# Shaping a nanobody against PAB1135

The surface covered by the binder consisted of a glutamate-rich helix, the loop and short helical turn that followed it, and a neighbouring stretch of nonpolar strand. It belonged to our target, the RNA-binding protein PAB1135 from Pyrococcus abyssi.

The target sequence: MAGKLQAHNIRIRTFIHATEDPEKVLEALETLFPEEISPKDVEFEVIETEGYFGNPILVVDAEIKHSRNIRKFLENLRGLLSKEDRKYLWEHAEEKVDETGTFYIRFDKQKAYLGEVKVSEGEDVIHVRIKVKAFPMKKEAVVKAVREWLEGED

The starting nanobody, numbered sequentially along the chain: QVQLQESGGGLVQPGGSLRLSCAASGFTSPSAYLSWVRQAPGEGREWVSSIKWRKGRTYYADSVKGRFTIARDNVKNTLYLLMDSLKSDDTAVYYCARMVFLGYIPSWGQGTQVTVSS

In silico complex, binder last:
Amino acid sequence: MAGKLQAHNIRIRTFIHATEDPEKVLEALETLFPEEISPKDVEFEVIETEGYFGNPILVVDAEIKHSRNIRKFLENLRGLLSKEDRKYLWEHAEEKVDETGTFYIRFDKQKAYLGEVKVSEGEDVIHVRIKVKAFPMKKEAVVKAVREWLEGED
Amino acid sequence: QVQLQESGGGLVQPGGSLRLSCAASGFTSPSAYLSWVRQAPGEGREWVSSIKWRKGRTYYADSVKGRFTIARDNVKNTLYLLMDSLKSDDTAVYYCARMVFLGYIPSWGQGTQVTVSS
């Protein structure tokens, strides 16, 4: 086992609040992406909506579906994770995998803008959702695959 | 505020060459992409090429790969598209666009017409 994680898709979401510079928030997203992924291979959407107090909020969604780019994304992401964050995600993997086999990671948005990848449980985050492929497709197998991926070498 | 102004379009015969320029100003983020996007009459916009401004990595659509070259001049803040081996299918209005994240384009120029005709 090379500690590789396979997935059906990866979805990356964040929010741009009315007080934020949209370009800086979008630069934060780029911190998670390897340069090897071409602009044409990311499905990208920005939706204007209304926040809690009626303030405008932009919802930013990016999706990666092609297996080659999923692999590039996951290998790059693992290399960006600190040993501390790998340990944290390993310990909490059961909590971060849902019954559909989706593995959830949240990253600090402000640190991502500065070029640092840091797992965060705060409110102002970038959400990464990985629809894991595992056999059988049960939560336990997904958690095992995630843990093996986190233990893998870059 | 980002300002983008294209120039260098014109009429050219098939097989010919053209160089488009885009004067860019008002950048607040040096990690942005600058891109060329084109729109043929009656069609949607088609992404052509991008360059990551600071690092210089380039990306091309399959339809232009090997024929077009995107380049930058950081001193003049100018983006170029060098187009060789032009075909009638390349006839379009070409836009310079600022692209912050792969696929999101918050700023566009006014466009420059390229016509490839015998």

On the target, the helix carried E23, L26, E27, L29 and E30, the loop F33 and E35, and the turn P39 and K40, with V42, F44 and V46 beyond. Every structure and every effect on binding here was a computational prediction, and none was measured. Each mutant was made from the best design so far, which I'll call the parent.

## 1. Y104Q

We began in the binder's CDR3, with an aromatic ring exchanged for a polar amide. The starting design had no reliable placement on the target, so Y104 had no assignable contacts. Y104Q: no predicted change in binding. The mutant could not be placed either, and the starting design remained the parent.

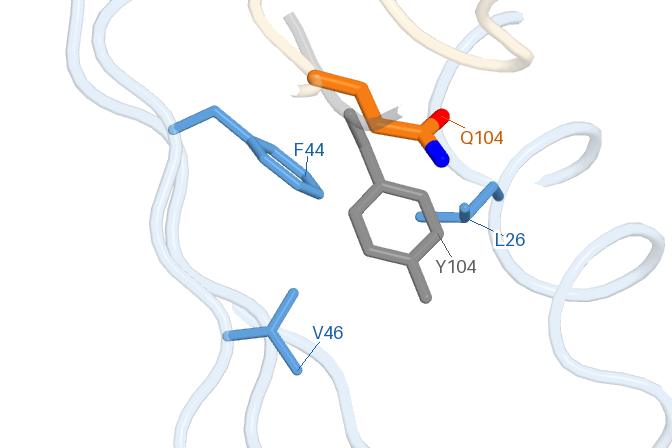
Y104Q with target L26, F44 and V46, coloured as in all close-ups: old side chain gray, new one orange, target residues blue. In every panel, a dashed line is a polar contact in that particular model; some don't hold up in repeat predictions, and the text doesn't count them.

## 2. V100A/P106L

Both substitutions lay in CDR3, where the old residues again had no assignable partners. The affinity prediction for V100A/P106L was an improvement over the parent.

Now a well-defined complex appeared, with binder A100 against target E23 and L26, and binder L106 against target E23. Trimming the valine may have made room for the helix, or removing the proline may have freed the loop. Neither was tested alone, and both were carried forward.

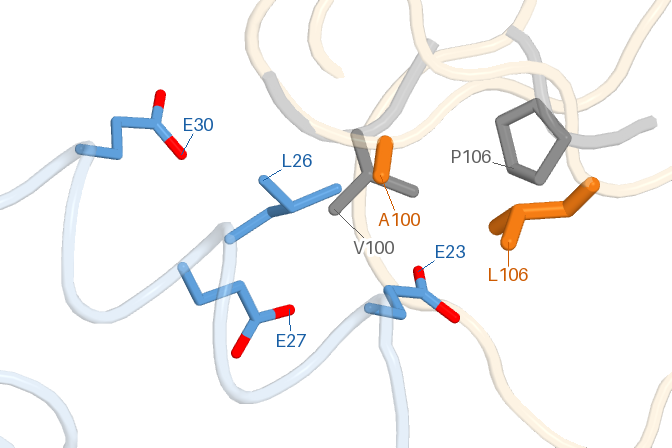
V100A/P106L with target E23, L26, E27 and E30.

## 3. Y59W/F101N

In CDR2, Y59 had hydrogen-bonded to the backbone of target E35 and rested on target S38 and P39. In CDR3, F101 had nestled among target L26, L29, E30 and F33. When we examined binding for Y59W/F101N, the predicted result was a large loss relative to the parent.

The binder no longer had a credible placement. Losing the phenyl ring plausibly removed a hydrophobic anchor, though the bulkier tryptophan could also have contributed. Both were dropped.

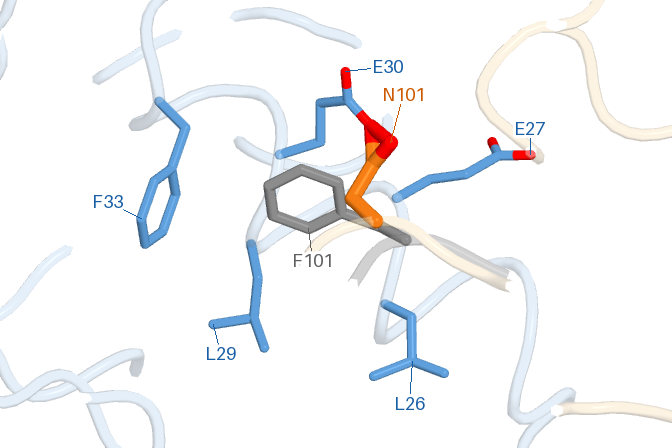
F101N with target L26, E27, L29, E30 and F33.

## 4. S31N/K52R/L102A

This mutant altered all three CDRs. Binder S31 had touched target E27, binder K52 had formed a salt bridge with target E30, and binder L102 had lain on target V42 and F44. Its predicted binding was stronger than the parent's.

The pose shifted. Binder N31 hydrogen-bonded to target T31, binder R52 bonded to the backbone of target E30, and binder A102 met target P39 and K40. Elsewhere, binder R98 gained a salt bridge to target E30, and binder A100 reached target F44. The smaller residue at 102 may have let CDR3 resettle, but credit could not be divided. All three were kept.

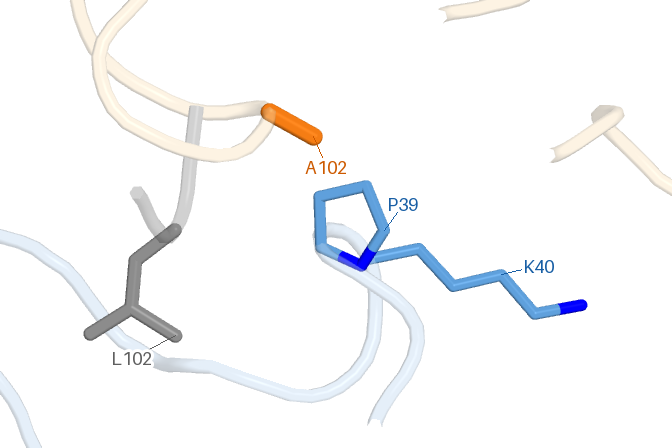
L102A with target P39 and K40, the old binder laid onto the new pose.

## 5. R57Y

R57, in CDR2, had leaned against target E35. R57Y: a better binder, by prediction.

The tyrosine leaned on the same glutamate, while binder S29 lost a hydrogen bond to target E27. You might have expected arginine to suit an acidic neighbour, but it had formed no salt bridge, and a rigid ring perhaps offered better packing. Y57 joined the parent.

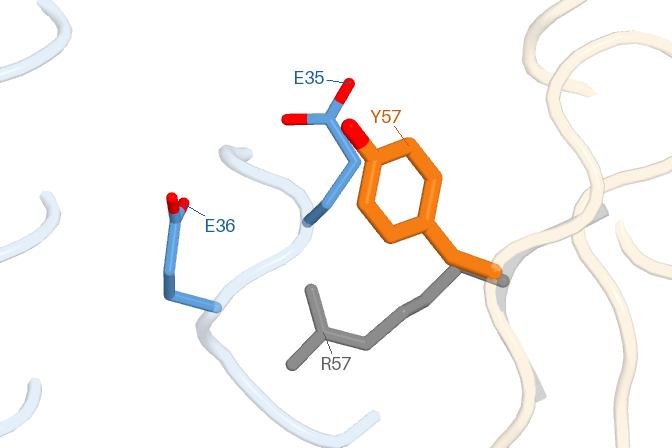
R57Y with target E35 and E36.

## 6. L106V

Back in CDR3, L106 had been in contact with target E23 and L26. The affinity prediction for L106V showed no departure from the parent.

The shorter valine only grazed those residues. New contacts, including a hydrogen bond from binder T28 to target E27, may have compensated. Leucine stayed.

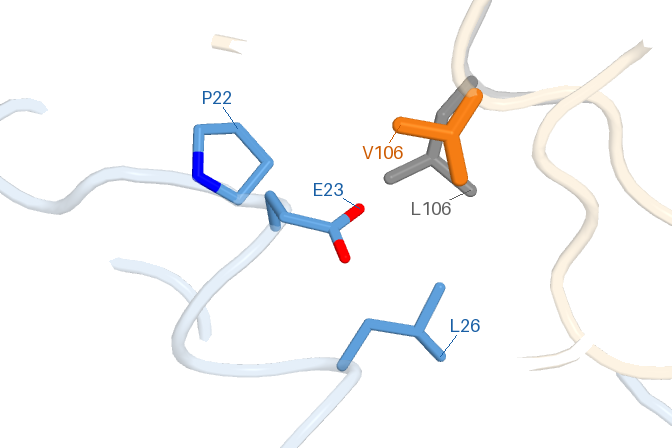
L106V with target P22, E23 and L26.

## 7. Y33N

The ring of Y33, in CDR1, had rested against target E30 and P39. We examined binding for Y33N, and the computed result was parity with the parent.

Asparagine scarcely reached either partner, and binder R52 moved its hydrogen bonding from the backbone of target E30 and F33 to that of target P34. The interface apparently could rearrange around the missing ring. The parent kept Y33.

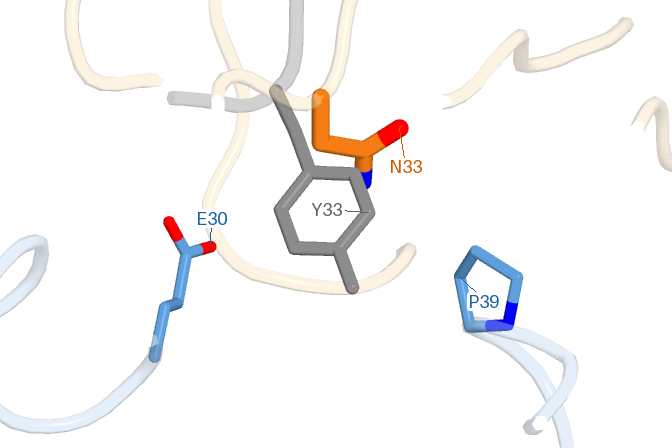
Y33N with target E30 and P39.

## 8. S29Q

Also in CDR1, S29 had touched target E27. For the S29Q mutant, modelled binding was on par with the parent's.

Glutamine kept that contact and hydrogen-bonded to target Y113, while binder K55 lost its salt bridge to target E35. Extra hydrogen bonds perhaps bought little because they replaced bonds to water. Serine stayed.

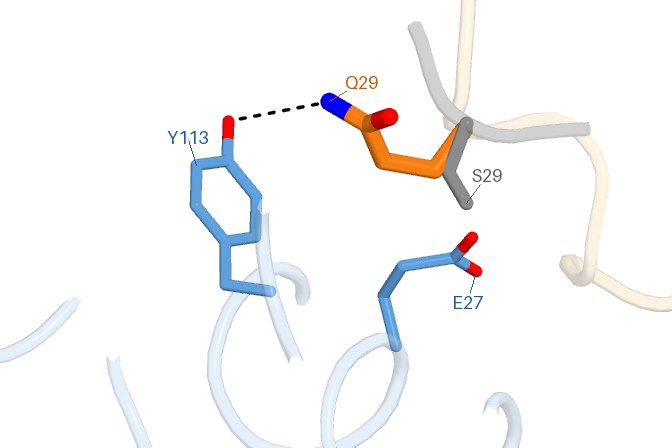
S29Q with target E27 and Y113.

## 9. W53G

Here a whole side chain was removed from CDR2, where W53 had made no lasting contact with the target. W53G: a better predicted binder.

Glycine merely brushed target E35, and the salt bridge from binder K55 to that glutamate disappeared. The contacts did not explain the gain, though a less crowded or more flexible loop was one possibility. G53 was carried forward.

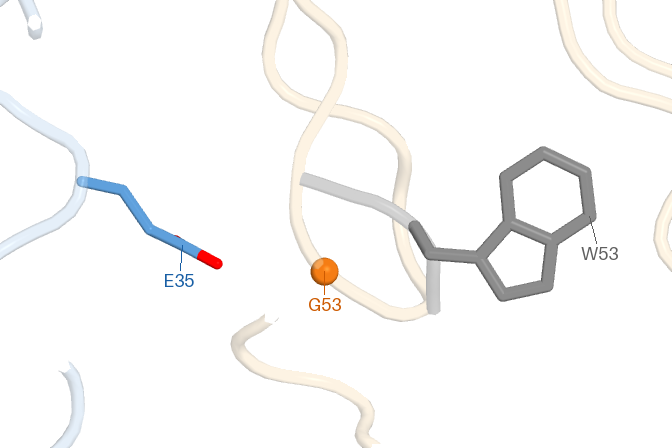
W53G with target E35, the old binder laid onto the new pose.

## 10. F101W

By this point, F101 in CDR3 sat among target F33, P39, V42 and F44. The affinity prediction for F101W was a steep decline from the parent.

Tryptophan kept those partners and added target L29 and E30, but binder A100 lost target L26, and binder N31 lost its hydrogen bond to target T31. The larger ring probably pushed its neighbours out of position, so touching more did not mean fitting better. F101 stayed.

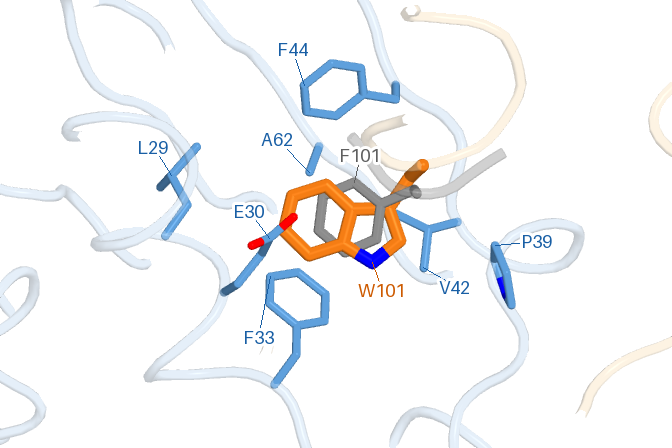
F101W with target L29, E30, F33, P39, V42, F44 and A62.

## 11. R98H/A102W/L106K

Within CDR3, R98 had formed salt bridges with target E23 and E30, A102 had touched target P39, and L106 had met target E23 and L26. When this mutant's binding was examined, the computed result was a large loss relative to the parent.

No dependable complex emerged. Lost charge pairing, crowding at binder position 102, or a lysine beside target L26 could each have been responsible. None was kept.

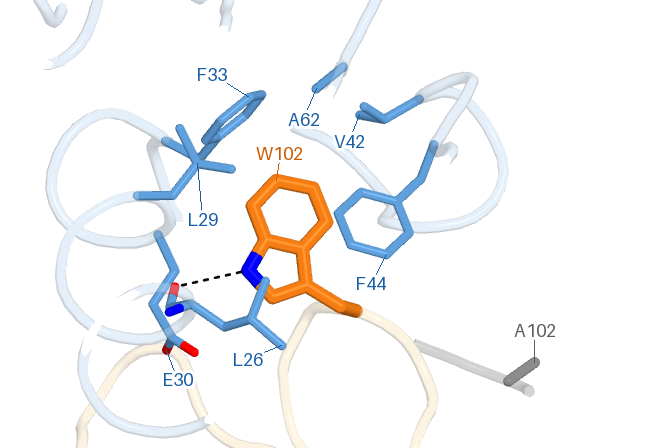
A102W with target L26, L29, E30, F33, V42, F44 and A62, the old binder laid onto the new pose.

## 12. R54K

This substitution exchanged one positive residue for another in CDR2, where R54 had no consistent target partner. Predicted binding for R54K was level with the parent's. Lysine found no partner either, which probably explained the indifference, and arginine stayed.

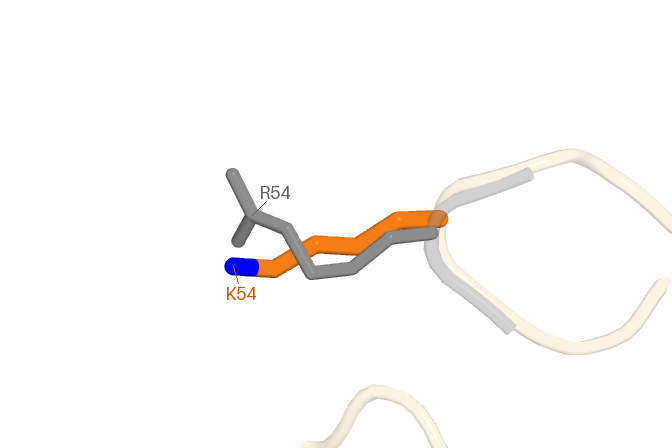
R54K, with no target residue close enough to be drawn.

## 13. A102S

This substitution added a hydroxyl to A102, the CDR3 residue resting on target P39. A102S: a worse binder, by prediction.

Serine touched target P39 and K40 and hydrogen-bonded to the proline's backbone, while binder N31 lost its bond to target T31. The new bond may not have repaid the cost of stripping water from the hydroxyl. Alanine stayed.

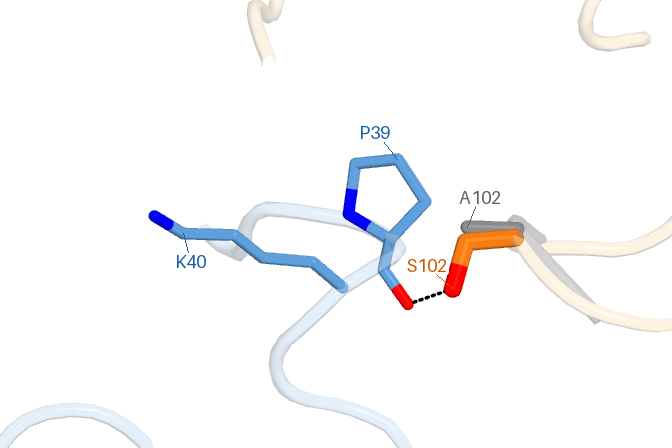
A102S with target P39 and K40.

## 14. G103N

Next door in CDR3, G103 had made no persistent target contact. The affinity prediction for G103N was a slight improvement over the parent.

Asparagine hydrogen-bonded to the backbone of target F44, while binder Y104 lost contact with target L26. That trade may have kept the gain small. N103 was retained.

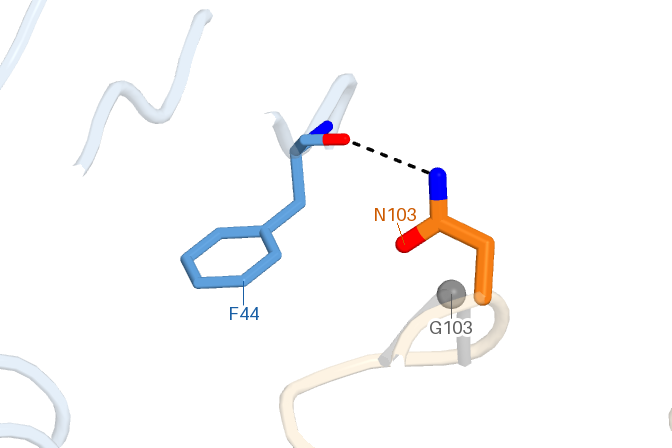
G103N with target F44.

## What this target wanted

That last mutant was the best design overall, with a confidently modelled interface and far better predicted binding than the start. It carried S31N/K52R/W53G/R57Y/V100A/L102A/G103N/P106L.

Its sequence: QVQLQESGGGLVQPGGSLRLSCAASGFTSPNAYLSWVRQAPGEGREWVSSIRGRKGYTYYADSVKGRFTIARDNVKNTLYLLMDSLKSDDTAVYYCARMAFANYILSWGQGTQVTVSS

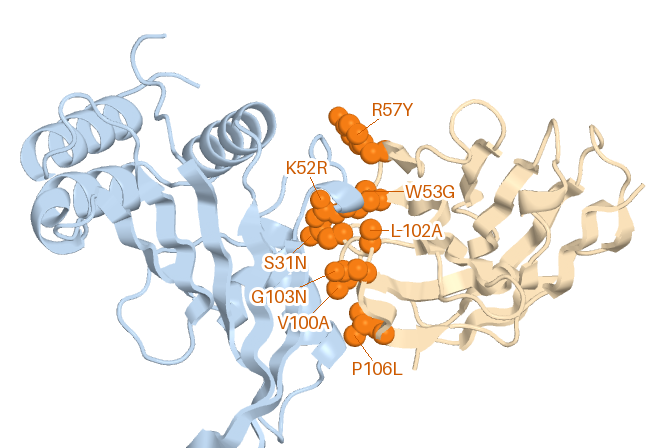
The whole final complex, with the target pale blue, the binder pale orange and side chains that differ from the start as orange spheres.

The predictions favored a closely fitted, largely nonpolar CDR3. Binder F101 sat among target F33, P39, V42 and F44, flanked by small alanines at 100 and 102. Binder Y104 covered target F44 and V46, and binder L106 covered target L26, although valine served about as well.

Around that core, the favored design paired binder R98 with target E23 and E30, and used binder R52, Y59 and N103 for hydrogen bonds to the target backbone. In CDR2, the predictions preferred tyrosine at 57 and glycine at 53. Framework W47 and D62 both met target K40, but were never varied.

The predictions argued against tryptophan at binder position 101 and serine at 102. They also disfavored Y59W/F101N and R98H/A102W/L106K, though only as combinations. Throughout, they seemed to reward a snug fit more than added bulk or extra contacts.